Q: The target is an ABM domain-containing protein from Gammaproteobacteria.

Target sequence: MIVIRIRLKVDQENKHALLTHLKTEVQKNKTLSGCLTYSLYQDVSESNTYLLYEEWDNLESFNLYKNSAEFQKIMIALSPLLAGPPDSVYYDSEIVGP

Starting nanobody, numbered sequentially along the chain: QVQLVESGGGLVQAGGSLRLSCAVSGRGFTINFMGWFRQAPGKEREFVATINWATGITLYADSVKGRFTISRDTAKNMVFLQMNSLKIEDTALYYCAVFAFEDDGGRKLMRLLAYWGQGTQVTVSS

Co-folded model of the target and the binder:
Amino acid sequence: MIVIRIRLKVDQENKHALLTHLKTEVQKNKTLSGCLTYSLYQDVSESNTYLLYEEWDNLESFNLYKNSAEFQKIMIALSPLLAGPPDSVYYDSEIVGP
Amino acid sequence: QVQLVESGGGLVQAGGSLRLSCAVSGRGFTINFMGWFRQAPGKEREFVATINWATGITLYADSVKGRFTISRDTAKNMVFLQMNSLKIEDTALYYCAVFAFEDDGGRKLMRLLAYWGQGTQVTVSS
Repeated sequence: MIVIRIRLKVDQENKHALLTHLKTEVQKNKTLSGCLTYSLYQDVSESNTYLLYEEWDNLESFNLYKNSAEFQKIMIALSPLLAGPPDSVYYDSEIVGP
Repeated sequence: QVQLVESGGGLVQAGGSLRLSCAVSGRGFTINFMGWFRQAPGKEREFVATINWATGITLYADSVKGRFTISRDTAKNMVFLQMNSLKIEDTALYYCAVFAFEDDGGRKLMRLLAYWGQGTQVTVSS
């Protein structure tokens, strides 16, 4: 299982535009083949920091997404809105417990 | 370190054509996609076109569809923008961008970063 954690920092003035794009893309991307989870979270202690959390059933499914038009669209839309580059961490993971 | 070098800008009359080129050099990265953005005086930088490096899947801004064509040479790490039927409103500084995964010493952790060139001027006159 591929787990992806993406930390996004946004300036306050760009927050509404960022959330508008991400809410749309989250709903679309939940239905992509091999996507198990696609969710957006806000850091409760840092209101301008967001975590995009993704789970993919295997590396092939994730690589198809990574090379897709959907991925390009989200990166193009977000790039001018972020306070800095996204901090992305990708894991090849196994469930070790409930 | 990633370096981008744009070329092919210049002065052209409306209705004319230009071909932009961008070469990417450096090591320790894997290109995911590349593209072109532009900035006219007093305006924000805007998206023009992108191409996925592995698949060749392209995206275009509505304002350039049918007039501009993005292409790539994966062997030379180059991206091109063929601009046809140029209009005065296409006048801008055109930036090459690469969106790449940076290698992190084999930790299986990758960061997607955007790198930008210094730009090449395109000026369209009547």

A: All structures and outcomes here are computational predictions, not measurements.

Q: Will the target be bound less tightly with serine in place of the binder's Asn32 and arginine in place of Ile57?

A: Yes, less tightly, the prediction says. Asn32 in CDR1 hydrogen-bonds to the target's Asn67 and Lys66 backbone, and the shorter serine loses both bonds. Arg57 gains one to that Asn67's backbone, apparently too little compensation. The starting design remains the parent sequence.

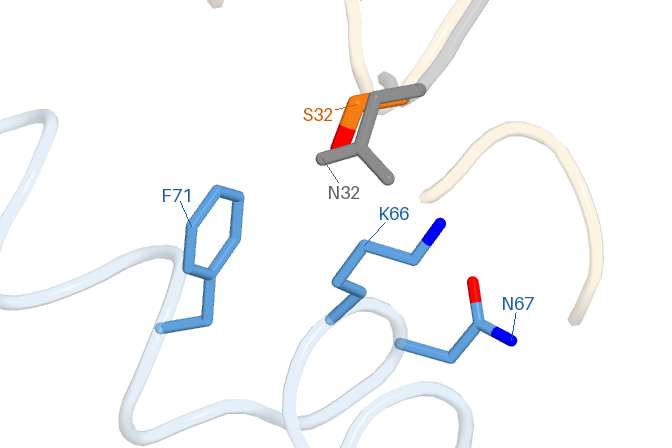
Serine in place of Asn32 near target Lys66, Asn67 and Phe71, with the old side chain gray, the new orange and target residues blue. In every panel, a dashed line is a polar contact in that particular model; the discussion ignores those that don't recur across predictions.

Q: Do methionine in place of Thr50, threonine in place of Ile51, isoleucine in place of Leu59 and valine in place of Leu109 improve or spoil binding?

A: They tend to spoil predicted binding, so none is kept. In CDR2, Met50 still meets target Ile76 but lacks threonine's hydroxyl and its bond to target Gln72, while Ile59 loses target Lys73. Val109 shifts from target Val89 to Tyr91. The lost hydrogen bond is one plausible cause.

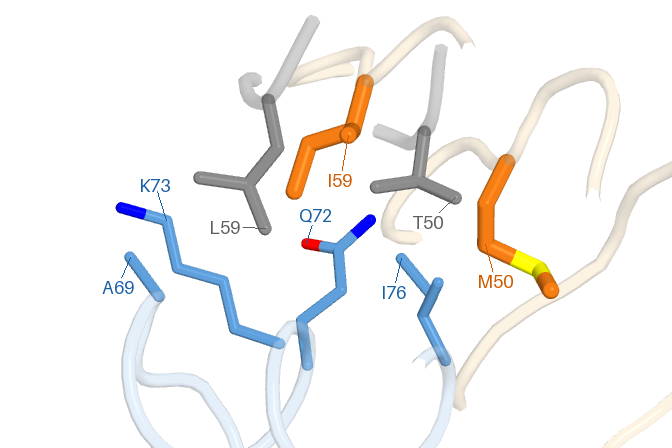
Methionine in place of Thr50 and isoleucine in place of Leu59, near target Gln72, Lys73 and Ile76.

Q: In the model, do asparagine in place of Thr55 and tryptophan in place of Phe99 tighten or loosen the complex?

A: They tighten the modelled complex, and this variant becomes the parent sequence. Thr55 only grazes target Asn67, whereas asparagine's amide bonds to its backbone, and neighboring hydrogen bonds rearrange. Trp99 in CDR3 gives up phenylalanine's contact with target Ser79 and just brushes Met75, so Asn55 offers the more visible explanation.

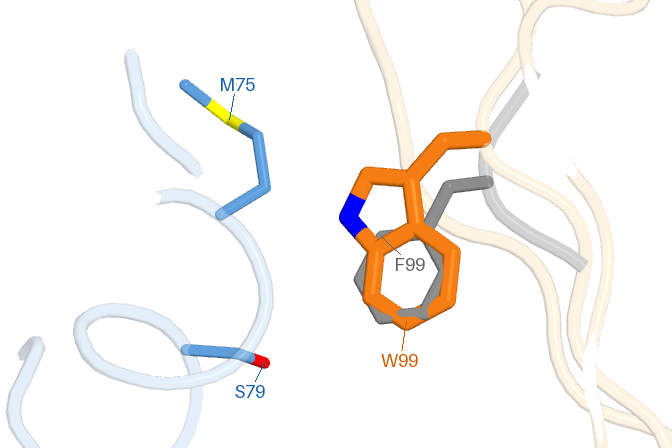
Tryptophan in place of Phe99, near target Met75 and Ser79.

Q: If lysine in place of Phe33 and leucine in place of Ala54 were the only differences from the parent sequence, would binding remain the same?

A: No, predicted binding would drop sharply, with no reliable docking, so both are discarded. Phe33 rests against the target's helical Phe71, Gln72 and Met75, a largely nonpolar patch where a charge probably fits poorly. Leucine's added bulk near target Asn67 could also contribute.

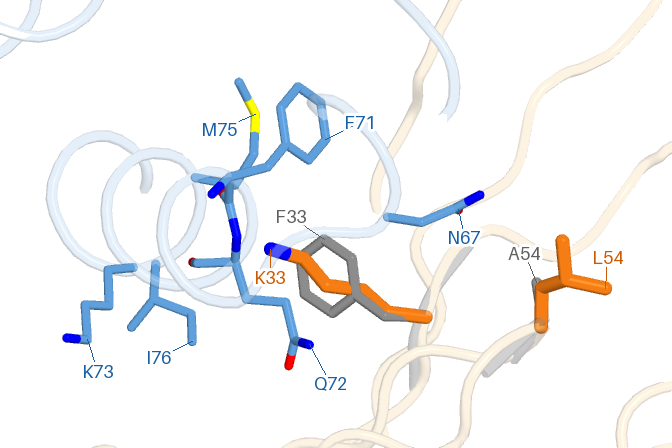
Lysine in place of Phe33 and leucine in place of Ala54, laid onto the earlier design's pose near target Asn67, Phe71 and Met75.

Q: Will binding weaken with glutamate in place of both Thr50 and Ala54, serine in place of Phe101 and asparagine in place of Leu109?

A: Yes, greatly in the prediction, which finds no dependable arrangement. In the parent sequence, which stands, Phe101 lies against target Lys66 and Tyr90, and Leu109 against target Val89 and Tyr91. Stripping that hydrophobic cover while adding two charges may be too costly.

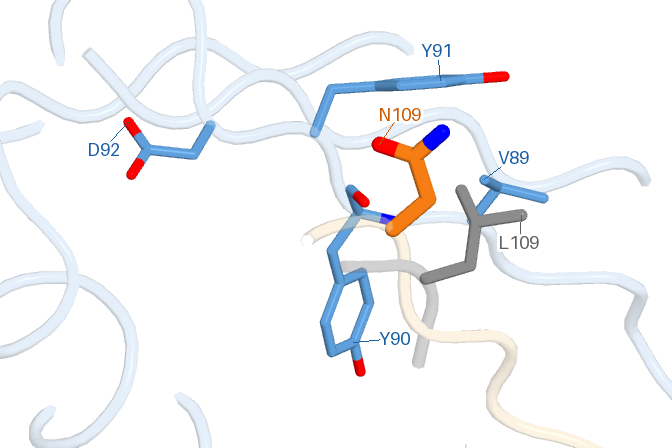
Asparagine in place of Leu109, near target Val89, Tyr90 and Tyr91.

Q: Do leucine in place of Ile51, serine in place of Trp99, leucine in place of Phe101 and isoleucine in place of Leu113 improve or spoil binding?

A: They spoil predicted binding badly and are dropped. The placement is too uncertain to give contacts. Ile51 and Leu113 contribute little directly, so I suspect the removal of two aromatic rings from CDR3.

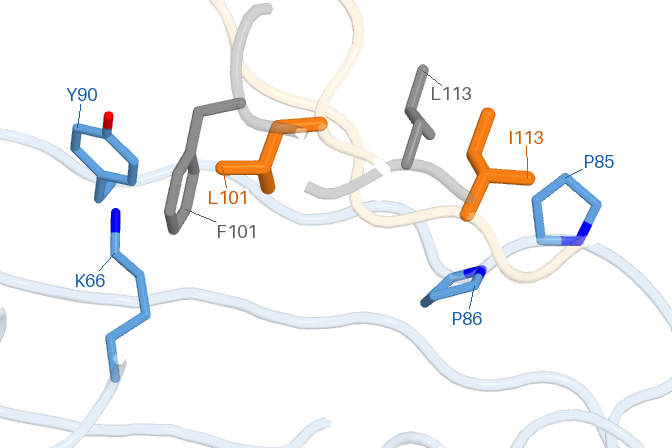
Leucine in place of Phe101 and isoleucine in place of Leu113, near target Lys66, Pro85, Pro86 and Tyr90.

Q: Do aspartate in place of Thr50 and serine in place of Met110 tighten or loosen the modelled complex?

A: They loosen it greatly in the model, and neither is kept. Asp50 preserves the contacts with target Gln72 and Ile76, but may bury a charge. Ser110 still touches target Tyr90, yet loses methionine's backbone-to-backbone hydrogen bond with that strand residue. The binder's Asn52 and Ile57 also lose hydrogen bonds.

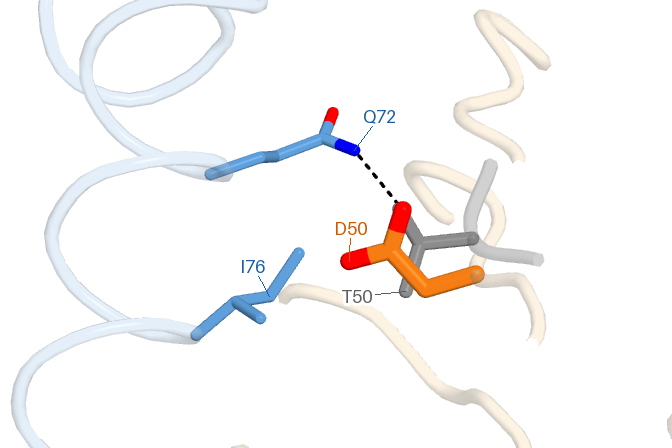
Aspartate in place of Thr50, near target Gln72 and Ile76.

Q: With only isoleucine in place of Thr58 and valine in place of Leu109, would binding remain the same?

A: No, it is predicted to increase, giving a new parent sequence. Position 58 has no stable target contact before or after, and valine covers target Val89 and Tyr91 as leucine does. The contacts do not explain the gain.

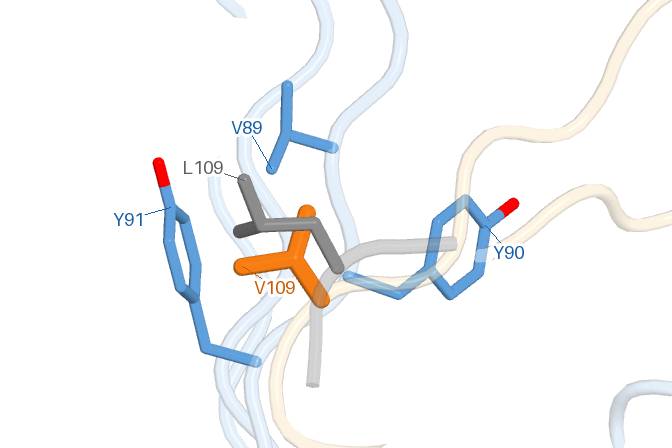
Valine in place of Leu109, near target Val89, Tyr90 and Tyr91.

Q: Will the target be bound less tightly with glutamine in place of Phe33 and valine in place of Thr50?

A: Yes, computed binding is weaker, so the parent sequence stays. Gln33 hydrogen-bonds to target Gln72 but abandons Phe71, Met75 and Ile76. Val50 resembles threonine in shape but cannot bond to that Gln72. The hydrogen bond simply moves, while nonpolar contact with the helix shrinks.

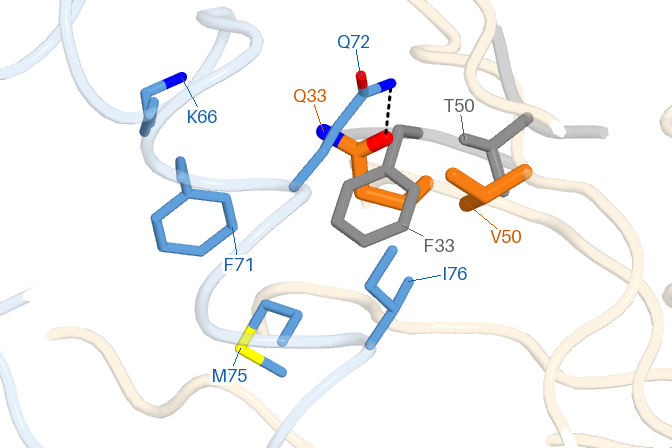
Glutamine in place of Phe33 and valine in place of Thr50, near target Phe71, Gln72, Met75 and Ile76.

Q: Do valines in place of Asn52 and Leu59 improve or spoil binding?

A: They tend to spoil it in the prediction and are left behind. Val52 touches target Asn67 but cannot replace asparagine's hydrogen bond to it. Val59 keeps target Gln72 and Lys73 and adds Ala69, which points toward the polar loss as the likelier cause.

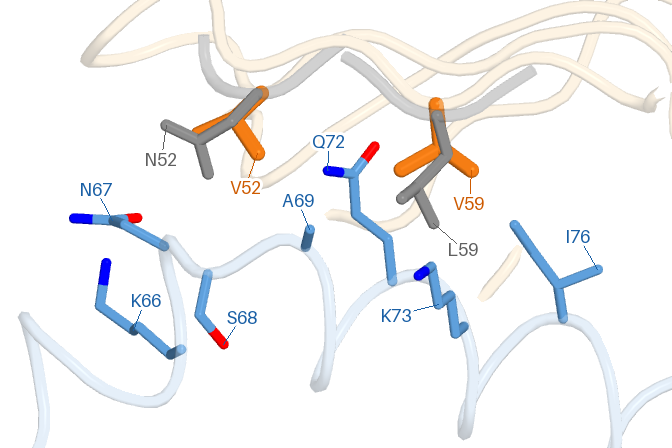
Valines in place of Asn52 and Leu59, near target Asn67, Ala69, Gln72 and Lys73.

Q: Do tryptophan in place of Phe33 and tyrosine in place of Leu59 tighten or loosen the complex?

A: They loosen the modelled complex, so neither carries forward. Trp33 bonds to the target's Lys66 backbone but leaves Met75 and Ile76, and Tyr59 trades target Lys73 for Ala69. The binder's Thr50 and Ile57 lose contacts too, suggesting that the larger rings displace their neighbors.

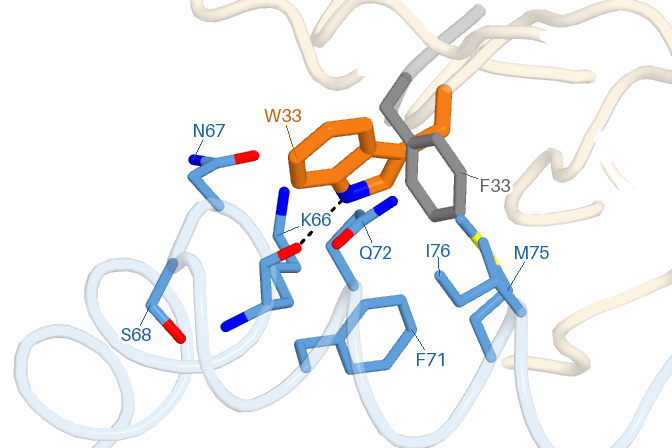
Tryptophan in place of Phe33, near target Lys66, Phe71, Met75 and Ile76.

Q: With lysine in place of Ile51 and glutamate in place of Lys108, would binding remain the same?

A: No, it would fall steeply in the model, and both are discarded. Neither position does more than graze the target, before or after. Glu108 may repel target Asp92, and Lys51 may unsettle CDR2, where Asn52 loses its hold on target Asn67.

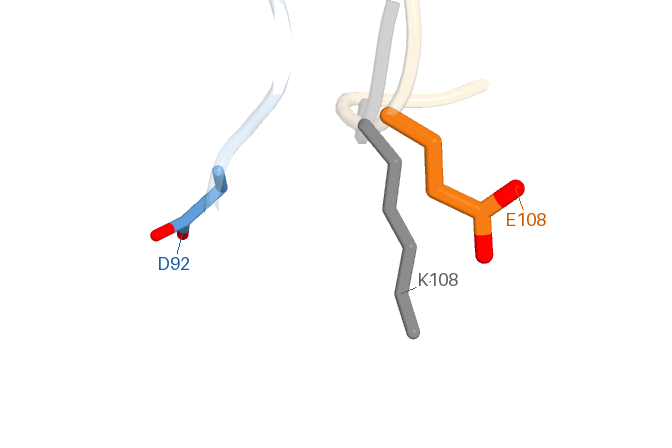
Glutamate in place of Lys108, near target Asp92.

Q: Will binding weaken with glutamate in place of Arg111 and methionine in place of Leu112?

A: Yes, predicted binding is far weaker, leaving the parent sequence unchanged. Arg111 forms a salt bridge with target Asp87, whereas glutamate puts like charges together. Met112 retains target Phe71 but loses leucine's contacts with Met75 and Tyr90. Both changes plausibly hurt.

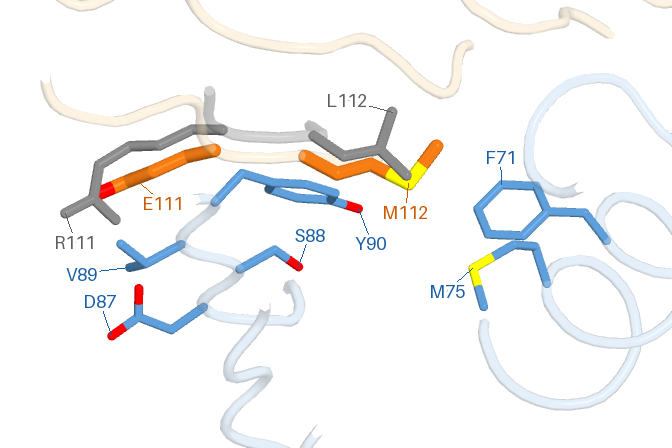
Glutamate in place of Arg111 and methionine in place of Leu112, near target Phe71, Met75, Asp87 and Tyr90.

Q: Do threonine in place of Asn55 and phenylalanine in place of Trp99 improve or spoil binding?

A: These reversions tend to spoil predicted binding, so Asn55 and Trp99 stay. Phe99 matches tryptophan's contact with target Met75 and adds Ser79, but Thr55 loses the bond to the target's Asn67 backbone. That bond again seems valuable, though the two substitutions never appear separately.

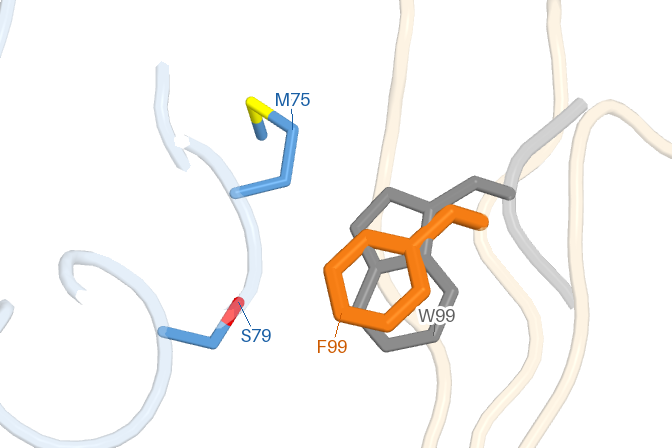
Phenylalanine in place of Trp99, near target Met75 and Ser79.

Q: Do isoleucine in place of Phe33, valine in place of Ile51, alanine in place of Phe101 and tyrosine in place of Arg111 tighten or loosen the complex?

A: They loosen it in the model, and none is retained. Ile33 keeps most of phenylalanine's contacts, and position 51 remains peripheral. Ala101, however, cannot reach target Lys66 or Tyr90, and Tyr111 forfeits the salt bridge to target Asp87. These CDR3 losses may matter most.

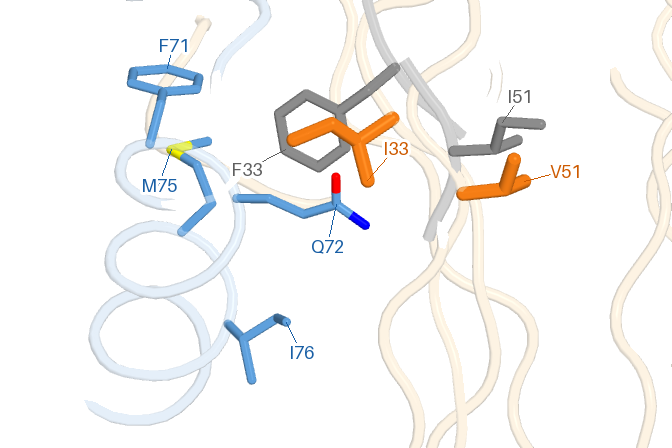
Isoleucine in place of Phe33 and valine in place of Ile51, near target Phe71, Gln72, Met75 and Ile76.

Q: With methionine in place of Phe33 and leucine in place of Ala114, would binding remain the same?

A: No, it is expected to increase, and this variant becomes the parent sequence. Flexible, nonpolar Met33 keeps target Phe71, Gln72 and Met75, though not Ile76. Leu114 reaches target Ser79 and Pro86, where alanine makes no lasting contact, and Trp99 gains a hydrogen bond to that serine. The extra coverage probably helps.

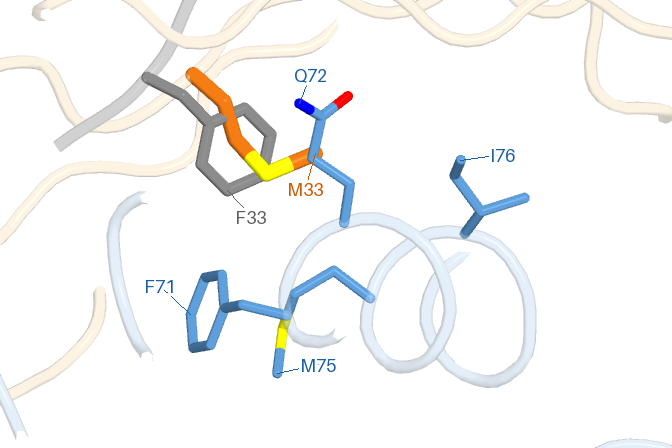
Methionine in place of Phe33, near target Phe71, Gln72, Met75 and Ile76.

Q: Will binding weaken with aspartate in place of Gly28, valine in place of Ala54, glycine in place of Ala100 and alanine in place of Gly106?

A: No, it is predicted to strengthen, and all four are kept. Val54 sits against target Asn67, which alanine only brushes, and Val109 regains contact with target Val89. The other three substitutions make no consistent target contact, so any effect from them is presumably indirect.

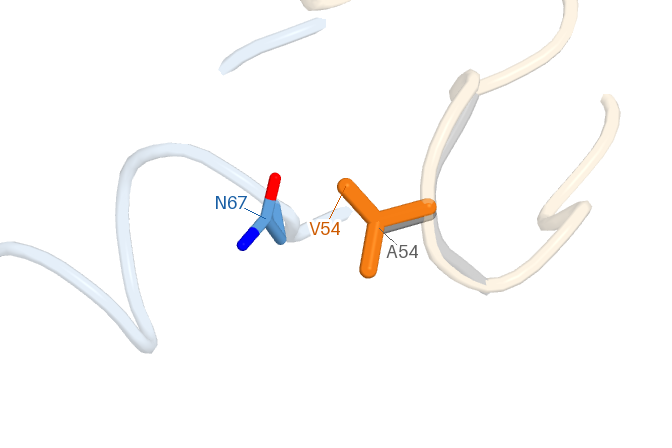
Valine in place of Ala54, near target Asn67.

Q: Which design comes out best overall?

A: That last variant, with a confidently modelled interface and far stronger predicted binding than the start.

Final sequence: QVQLVESGGGLVQAGGSLRLSCAVSGRDFTINMMGWFRQAPGKEREFVATINWVNGIILYADSVKGRFTISRDTAKNMVFLQMNSLKIEDTALYYCAVWGFEDDGARKVMRLLLYWGQGTQVTVSS

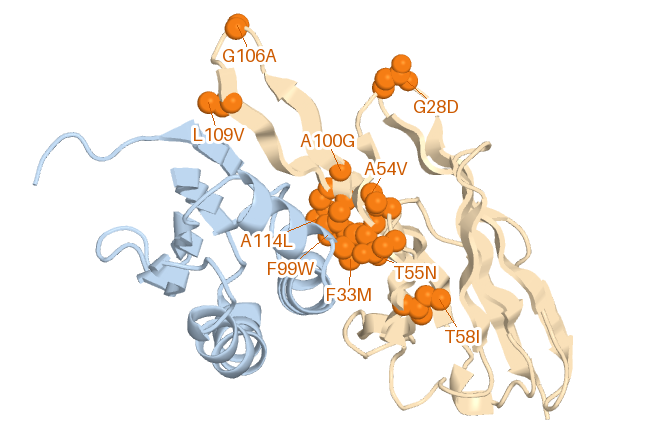
The final complex, with the target pale blue, the binder pale orange and side chains differing from the start as orange spheres.

Q: What does this target want from a binder?

A: Because substitutions come in groups, individual preferences are inferences. Around the target's Lys66, Asn67 and Gln72, the predictions favor neutral hydrogen-bonding residues: the binder's Asn32, Asn52, Asn55 and Thr50, with valine alongside at 54. The target's Phe71, Met75, Ser79 and Pro86 suit largely nonpolar cover from methionine or phenylalanine at 33, Trp99, Leu112 and Leu114.

Along the target's strand from Asp87 to Tyr91, the predictions favor aromatic Phe101, hydrophobic Val109, backbone pairing through Met110, and arginine at 111, which ends up bonded to the target's Ser88 backbone. They disfavor charges at binder positions 33 and 50, larger rings at 33 and 59, smaller side chains at 101, and acidic residues facing the target's Asp87 or Asp92.